Client: The target is the molybdopterin synthase sulfur carrier subunit from Carboxydothermus.

Target sequence: MSNISVQVKVDNFLLKNSLRLKACHEIVEVPELSSISTLLEIIGLNKDLISFVTVNGERKDLAYKLQENDVVAFYPYISGG

Starting minibinder: SLARAREFLKGYKPKTQRFALSVFPEMAKVLEKIGTKEETKETRAALLKLAKKRAKEKGLKYSDQDLGTIISIYFDFQ

The predicted pose of the binder on its target:
């Protein structure tokens, strides 16, 4: 099974809470058929910090199977207000 | 578009939804004055300054991280 490449987008808060990400925009290789949940594990980012995720501008659940060149943006909860 | 922004904001508190939607048009104007729509360190700093000012005026307590998330949502929908 080969790897695919996806672009991961996070803000500075999520970047600081990721064990592996080095930048707010980073290309990450994951095995084919990996879910967004698997991507979170690979980049070391706790899913409990994530309010929602988009793939190519569309909201997806964590079970969504990633495709080559997907742009995956993670958004944290907002506590204030 | 604002319609798409509303869709993504639905998971946040109503106050946050209203705040974000109220500042998005102003964020567009700030970027217009700067002369770029691109997400850069400079444009994010300018939008953060605007968002902090508006939150203070409305008596809303958002951290810099909270406002940063709102700004990131804005760039995703412009």
């Amino acid at each position: 099974m080969s790897n695919i490449s996806v672009q991961v987008k996070v803000d500075n808060f999520l970047l600081k809470n990721s064990l592996r990400l080095k930048a707010c925009h980073e290309i990450v290789e994951v095995p084919e058929l990996s879910s967004i949940s698997t991507l979170l594990e690979i980049i070391g980012l706790n899913k409990d910090l994530i309010s929602f995720v988009t793939v190519n501008g569309e909201r997806k659940d964590l079970a969504y199977k990633l495709q080559e060149n997907d742009v995956v943006a993670f958004y944290p909860y907002i506590s204030g207000g | 578009s604002l319609a798409r922004a509303r869709e993504f904001l639905k998971g946040y508190k109503p106050k946050t939804q209203r705040f974000a939607l109220s500042v998005f048009p102003e964020m567009a104007k700030v970027l217009e004055k700067i002369g770029t729509k691109e997400e850069t360190k400079e444009t994010r700093a300018a939008l953060l300054k605007l968002a902090k000012k508006r939150a203070k005026e409305k008596g809303l307590k958002y951290s810099d991280q909270d406002l940063g998330t709102i700004i990131s949502i804005y760039f995703d929908f412009q």

Consultant: None of these binders has been made or assayed; all structures and binding effects are predictions.

Client: What happens with R4H and T69G in the binder?

Consultant: Predicted binding is greatly reduced. In helix 1, R4 forms a salt bridge with target E58 and a hydrogen bond to the backbone of target G57; histidine only grazes G57. In helix 4, T69 rests against target P76 and I78, contact that glycine mostly gives up. Either loss could be responsible.

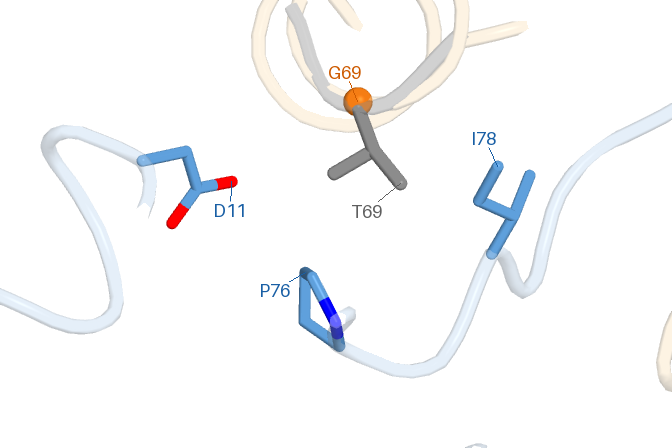
T69G beside target D11, P76 and I78, with the old side chain gray, the new one orange and target residues blue. These views use one predicted model apiece and draw its polar contacts as dashes; some don't hold up in repeat predictions, and the text doesn't count them.

Client: What about R4Y with D66I?

Consultant: This mutant is far less likely to bind, by the model, and has no reliable placement. D66, in helix 4, hydrogen-bonds to the backbone of S79 and G80 in the target's tail. An isoleucine side chain cannot do that, and tyrosine lacks R4's charge, so both swaps are suspects.

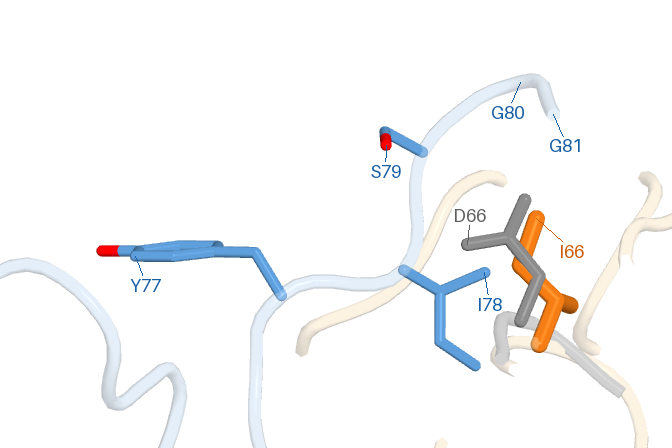
D66I and the target stretch from Y77 to G81.

Client: And Y62R with D66L?

Consultant: It comes out far behind in the prediction, with no trustworthy pose. The binder's loop residue Y62 lies against target I78, G80 and G81. Removing its ring along with D66's hydrogen-bonding group plausibly dismantles the site that holds the tail.

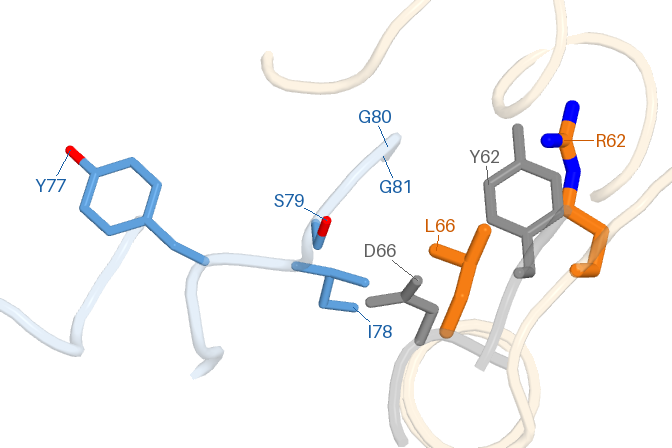
D66L and Y62R with target I78, S79, G80 and G81.

Client: How do F8L and L60N fare?

Consultant: Predicted binding is essentially unchanged, so the starting design remains the running best. F8, in helix 1, covers target F52, T54 and G57 through R59. Leucine keeps F52 and R59 and adds a backbone hydrogen bond to R59, which apparently suffices. Binder loop position 60 only brushes target G81 with either residue.

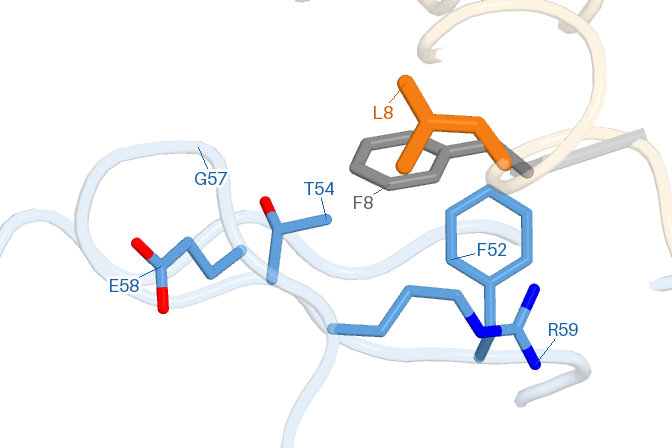
F8L near target F52, T54 and R59.

Client: What do Y12E and A45K do?

Consultant: The modelled interaction gets weaker. Y12, in a binder loop, nestles among target S51, F52, Y77 and I78 and hydrogen-bonds to the backbone of target P76. Glutamate bonds to S51 and the I78 backbone, but loses the aromatic neighbours and the P76 bond, probably a poor trade. Binder position 45, in helix 3, makes no lasting contact.

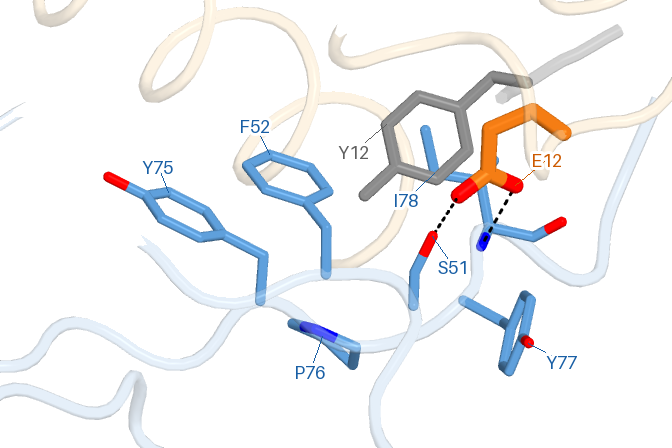
Y12E among target S51, F52, P76, Y77 and I78.

Client: Suppose Y12E is paired with R6E?

Consultant: Predicted binding is again reduced. Binder position 6, in helix 1, stays off the target, and E12 makes the same exchange of contacts. Two setbacks with different noncontacting partners point to Y12E as the likely cause.

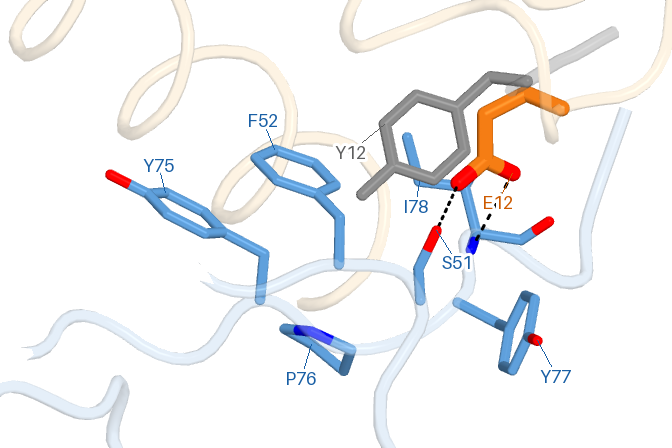
Y12E with target S51, F52 and Y75 through I78.

Client: What about F8L with T16I?

Consultant: It comes out level in the prediction and is not kept. L8 behaves as before, and isoleucine in helix 2 touches target I78 just as threonine does. A salt bridge between binder D76 and target K9 disappears without evident net cost.

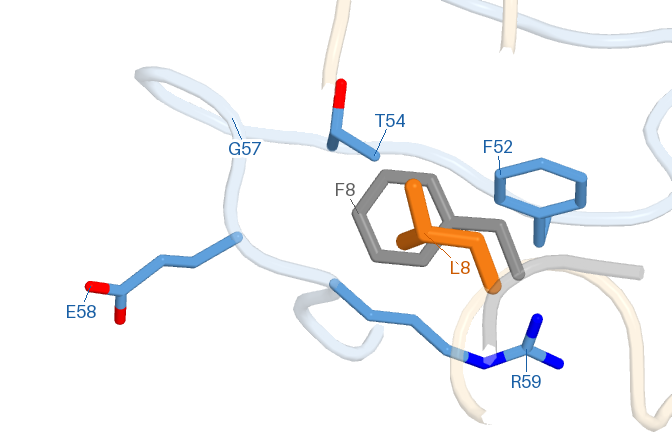
F8L alongside target F52, T54, G57, E58 and R59.

Client: And F8Y with K61L?

Consultant: This mutant is about as likely to bind, by the model, so neither swap stays. Y8 retains target F52 and T54 and hydrogen-bonds to target G57 and R59. Binder loop residue 61 holds target G81 backbone to backbone, which may explain why its side chain can change.

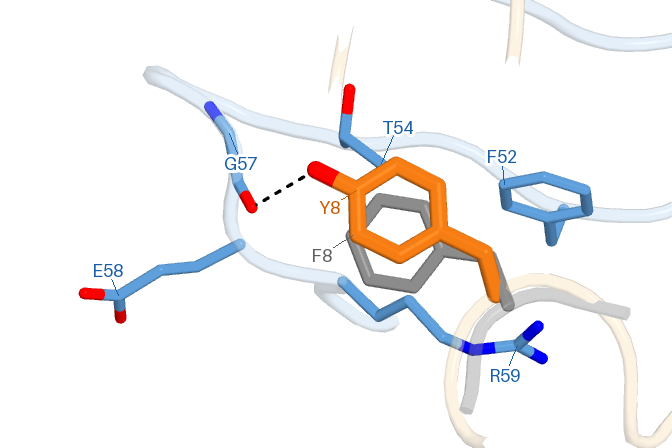
F8Y near target F52, T54, G57 and R59.

Client: What comes of R4M plus Y62R?

Consultant: The modelled interaction gets much weaker, leaving no dependable pose. Methionine cannot reproduce R4's salt bridge, and arginine replaces a flat ring beside the target's tail with a flexible, charged chain. Both mutants carrying Y62R fare badly, though neither isolates it.

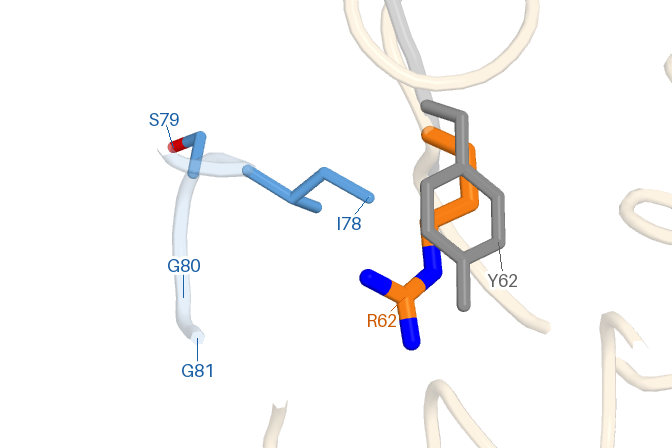
Y62R beside target I78 through G81.

Client: How about E7N, E38K, D66E and F77M together?

Consultant: Predicted binding is improved, and all four enter the running best. In helix 1, N7 makes a backbone hydrogen bond to target R59, which E7 scarcely reaches. E66 preserves aspartate's contact with target I78 and its bonds to target S79 and G80. Binder positions 38, in a loop, and 77, in helix 4, have no steady contacts. Elsewhere, binder L60 settles against target G81, and target R59 trades packing with binder F8 for binder K10. No single swap can take the credit.

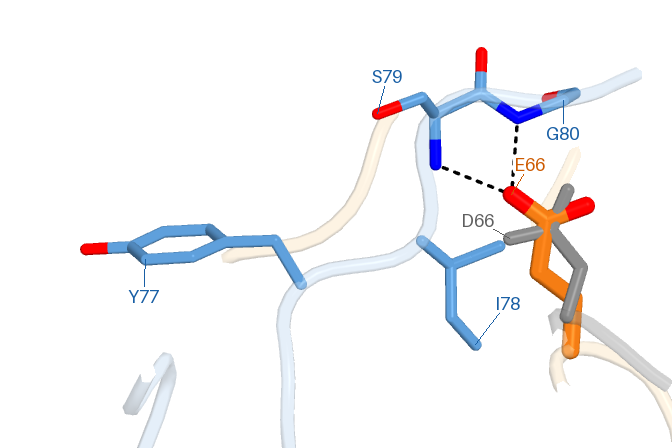
D66E with target Y77, I78, S79 and G80.

Client: On that design, what do K10D and Y12W do?

Consultant: The mutant falls far behind in the prediction. Tryptophan keeps target I78 and bonds to target S51, but loses tyrosine's contacts with target F52, P76 and Y77, perhaps because the larger ring fits poorly. In helix 1, D10 removes a like-charge pairing with target R59, yet hardly touches it. Opposite charges do not guarantee a salt bridge.

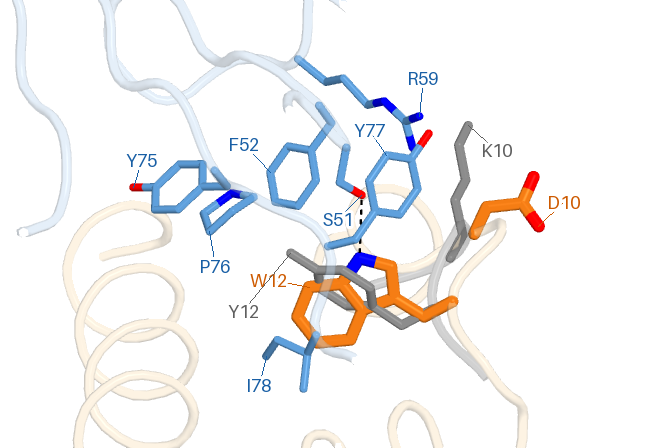
Y12W and K10D with target S51, F52, R59, P76 and I78.

Client: And K10R with T16I?

Consultant: Predicted binding is about the same, and the running best stands. Arginine, like lysine, lies against target R59 despite their shared charge, and I16 keeps target I78. Binder S72 and D76 gain contacts with target Y75 and T54 respectively, while binder K13 loses its bond to target S79; these shifts may cancel.

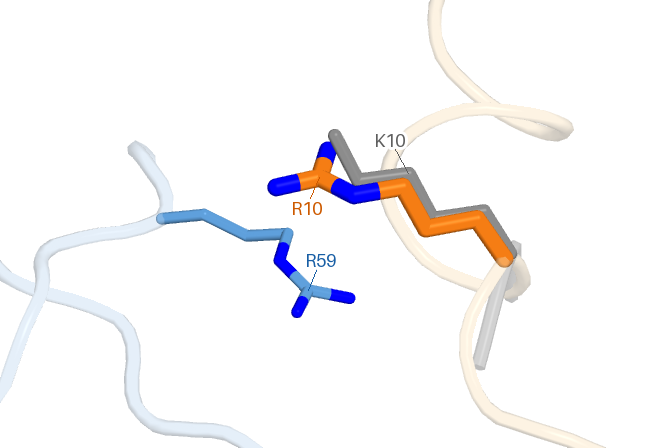
K10R next to target R59.

Client: What happens with K10Y and Y12F?

Consultant: It is less likely to bind, by the model. Y10 maintains contact with target R59 without the repulsion. F12 still meets target F52 and I78, but loses target S51, Y77 and the P76 hydrogen bond. That suggests Y12's hydroxyl helps seat its ring, although K10Y may contribute.

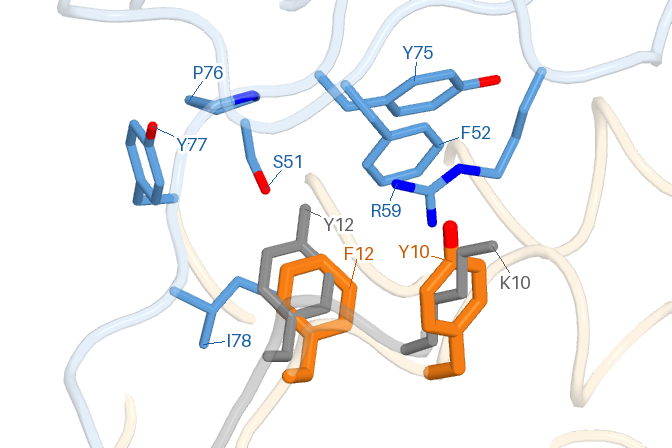
Y12F and K10Y with target F52, R59, P76 and I78.

Client: What about N7Y, Y62H, E66K and I73T?

Consultant: Predicted binding is sharply reduced, and the binder's placement is uncertain. E66K reverses the charge facing the backbone of the target's tail, and Y62H shrinks the ring beside it. I73T puts a smaller, polar residue where helix 4 meets target F52 and Y75, while N7Y alters a partner of target R59. Their effects cannot be separated.

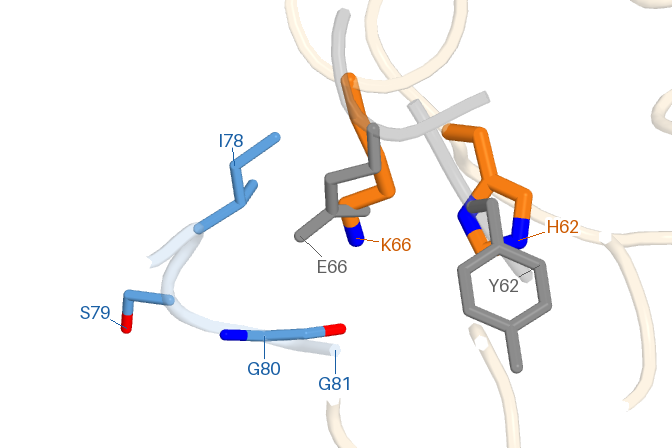
E66K and Y62H beside target I78 through G81.

Client: How do K10L and Q65E fare?

Consultant: The modelled interaction gets weaker. L10 largely loses target R59. In helix 4, E65 stays against target F13 but exchanges glutamine's hydrogen bond to target D11 for a salt bridge with target K16. The lost packing, or an acid near D11, might outweigh that bridge.

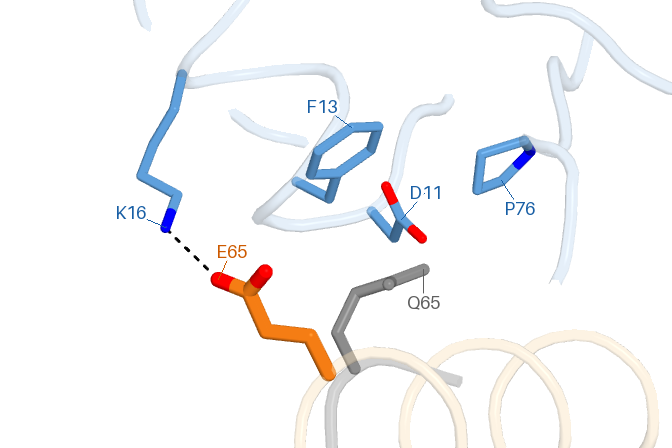
Q65E among target D11, F13 and K16.

Client: And N7E, F8V, K15P and Y62F?

Consultant: This mutant comes out behind in the prediction. V8 keeps target F52 and T54, but binder positions 7, 8 and 10 lose their hold on target R59, and binder R4 loses its bond to target G57. A loosened helix 1 may be the cause. P15, in helix 2, gives up only a faint touch on target G81, and F62 retains tyrosine's contacts.

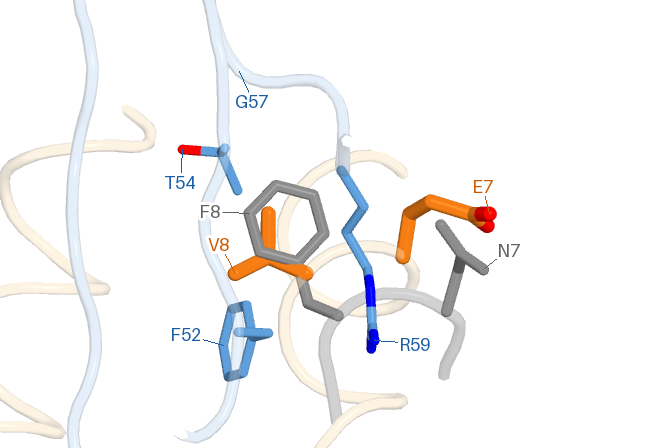
F8V and N7E near target F52, T54, G57 and R59.

Client: What do Y62N and T69Y do?

Consultant: They make the design much less likely to bind, by the model, and no convincing pose emerges. In the running best, T69 hydrogen-bonds to target D11 and fits against target P76 and I78. Tyrosine may crowd that space, while N62 offers the tail no ring.

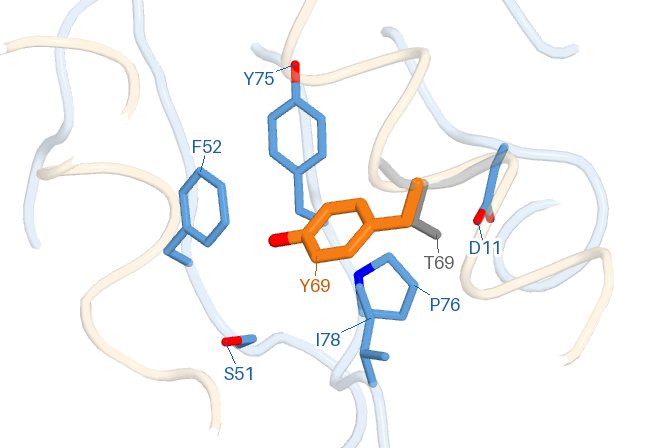
T69Y laid onto the earlier design's pose, with target D11, P76 and I78.

Client: What about T40S with Q65D?

Consultant: It comes out ahead in the prediction and becomes the running best. D65 gives up target D11 and F13 for a salt bridge with target K16, and binder K15 gains a bond to the backbone of target G81. Binder loop position 40 has no steady contact. E65 makes the same bridge in a losing mutant, so the bridge alone is no explanation; aspartate's shorter reach or the accompanying swaps could matter.

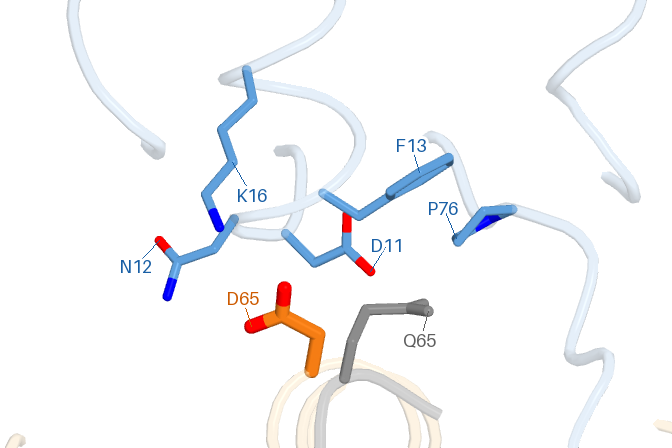
Q65D among target D11, N12, F13 and K16.

Client: And R4K with G68S?

Consultant: The modelled interaction gets stronger, and both swaps are kept. In the preceding design, R4 bonds to target G57 but no longer bridges to target E58; lysine does both. S68 makes no lasting contact, though replacing glycine may steady helix 4. Either swap could help, and the gain comes despite binder D65 losing its bridge to target K16.

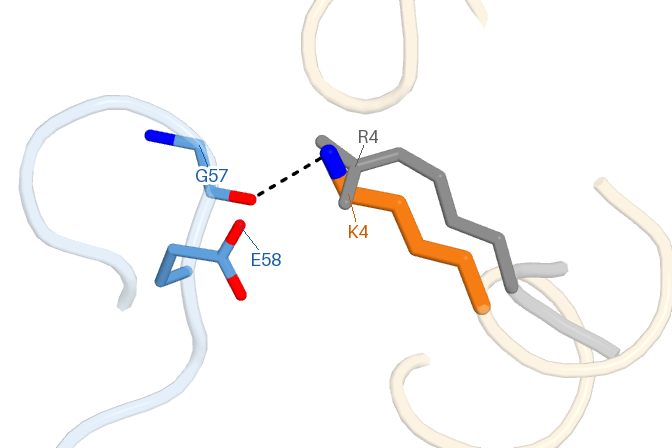
R4K beside target G57 and E58.

Client: Which design is best overall?

Consultant: That one, carrying R4K, E7N, E38K, T40S, Q65D, D66E, G68S and F77M. Its predicted binding is greatly improved over the start, and its interface is modelled with confidence.

Final sequence: SLAKARNFLKGYKPKTQRFALSVFPEMAKVLEKIGTKKESKETRAALLKLAKKRAKEKGLKYSDDELSTIISIYFDMQ

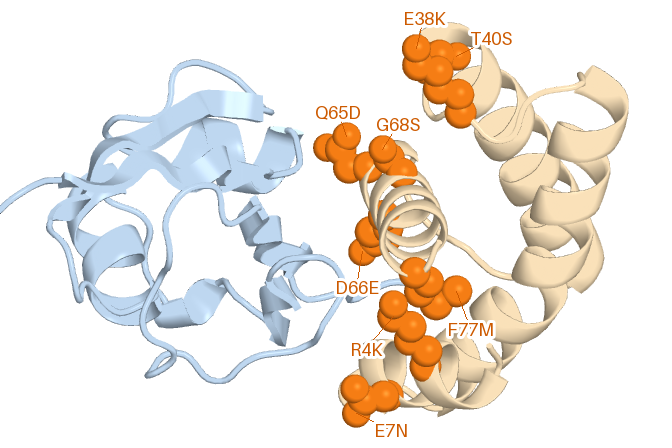
The whole final complex, with the target pale blue, the binder pale orange and side chains that differ from the start as orange spheres.

Client: So what does this target want from a binder?

Consultant: The predictions favor a cradle for the target's tail, I78 through G81. That means an aromatic ring at binder position 62, an acid at 66 to accept backbone hydrogen bonds, and compact threonine at 69. Tyrosine at binder position 12 links target F52 to the tail, with nonpolar I70 and I73 of the binder covering neighbouring surface.

Along helix 1, they favor a positive residue at 4 near target E58, a sizeable hydrophobic side chain at 8, such as phenylalanine, tyrosine or leucine, and contact with target R59 from asparagine at 7 and lysine or arginine at 10. Binder positions 16, 60 and 61 appear to tolerate the swaps tried.

They argue against replacing Y12, even with another aromatic, putting arginine or smaller polar residues at 62, removing the acid at 66, or drastically resizing 69. Because every mutant combines swaps, these preferences remain inferences about predicted binding.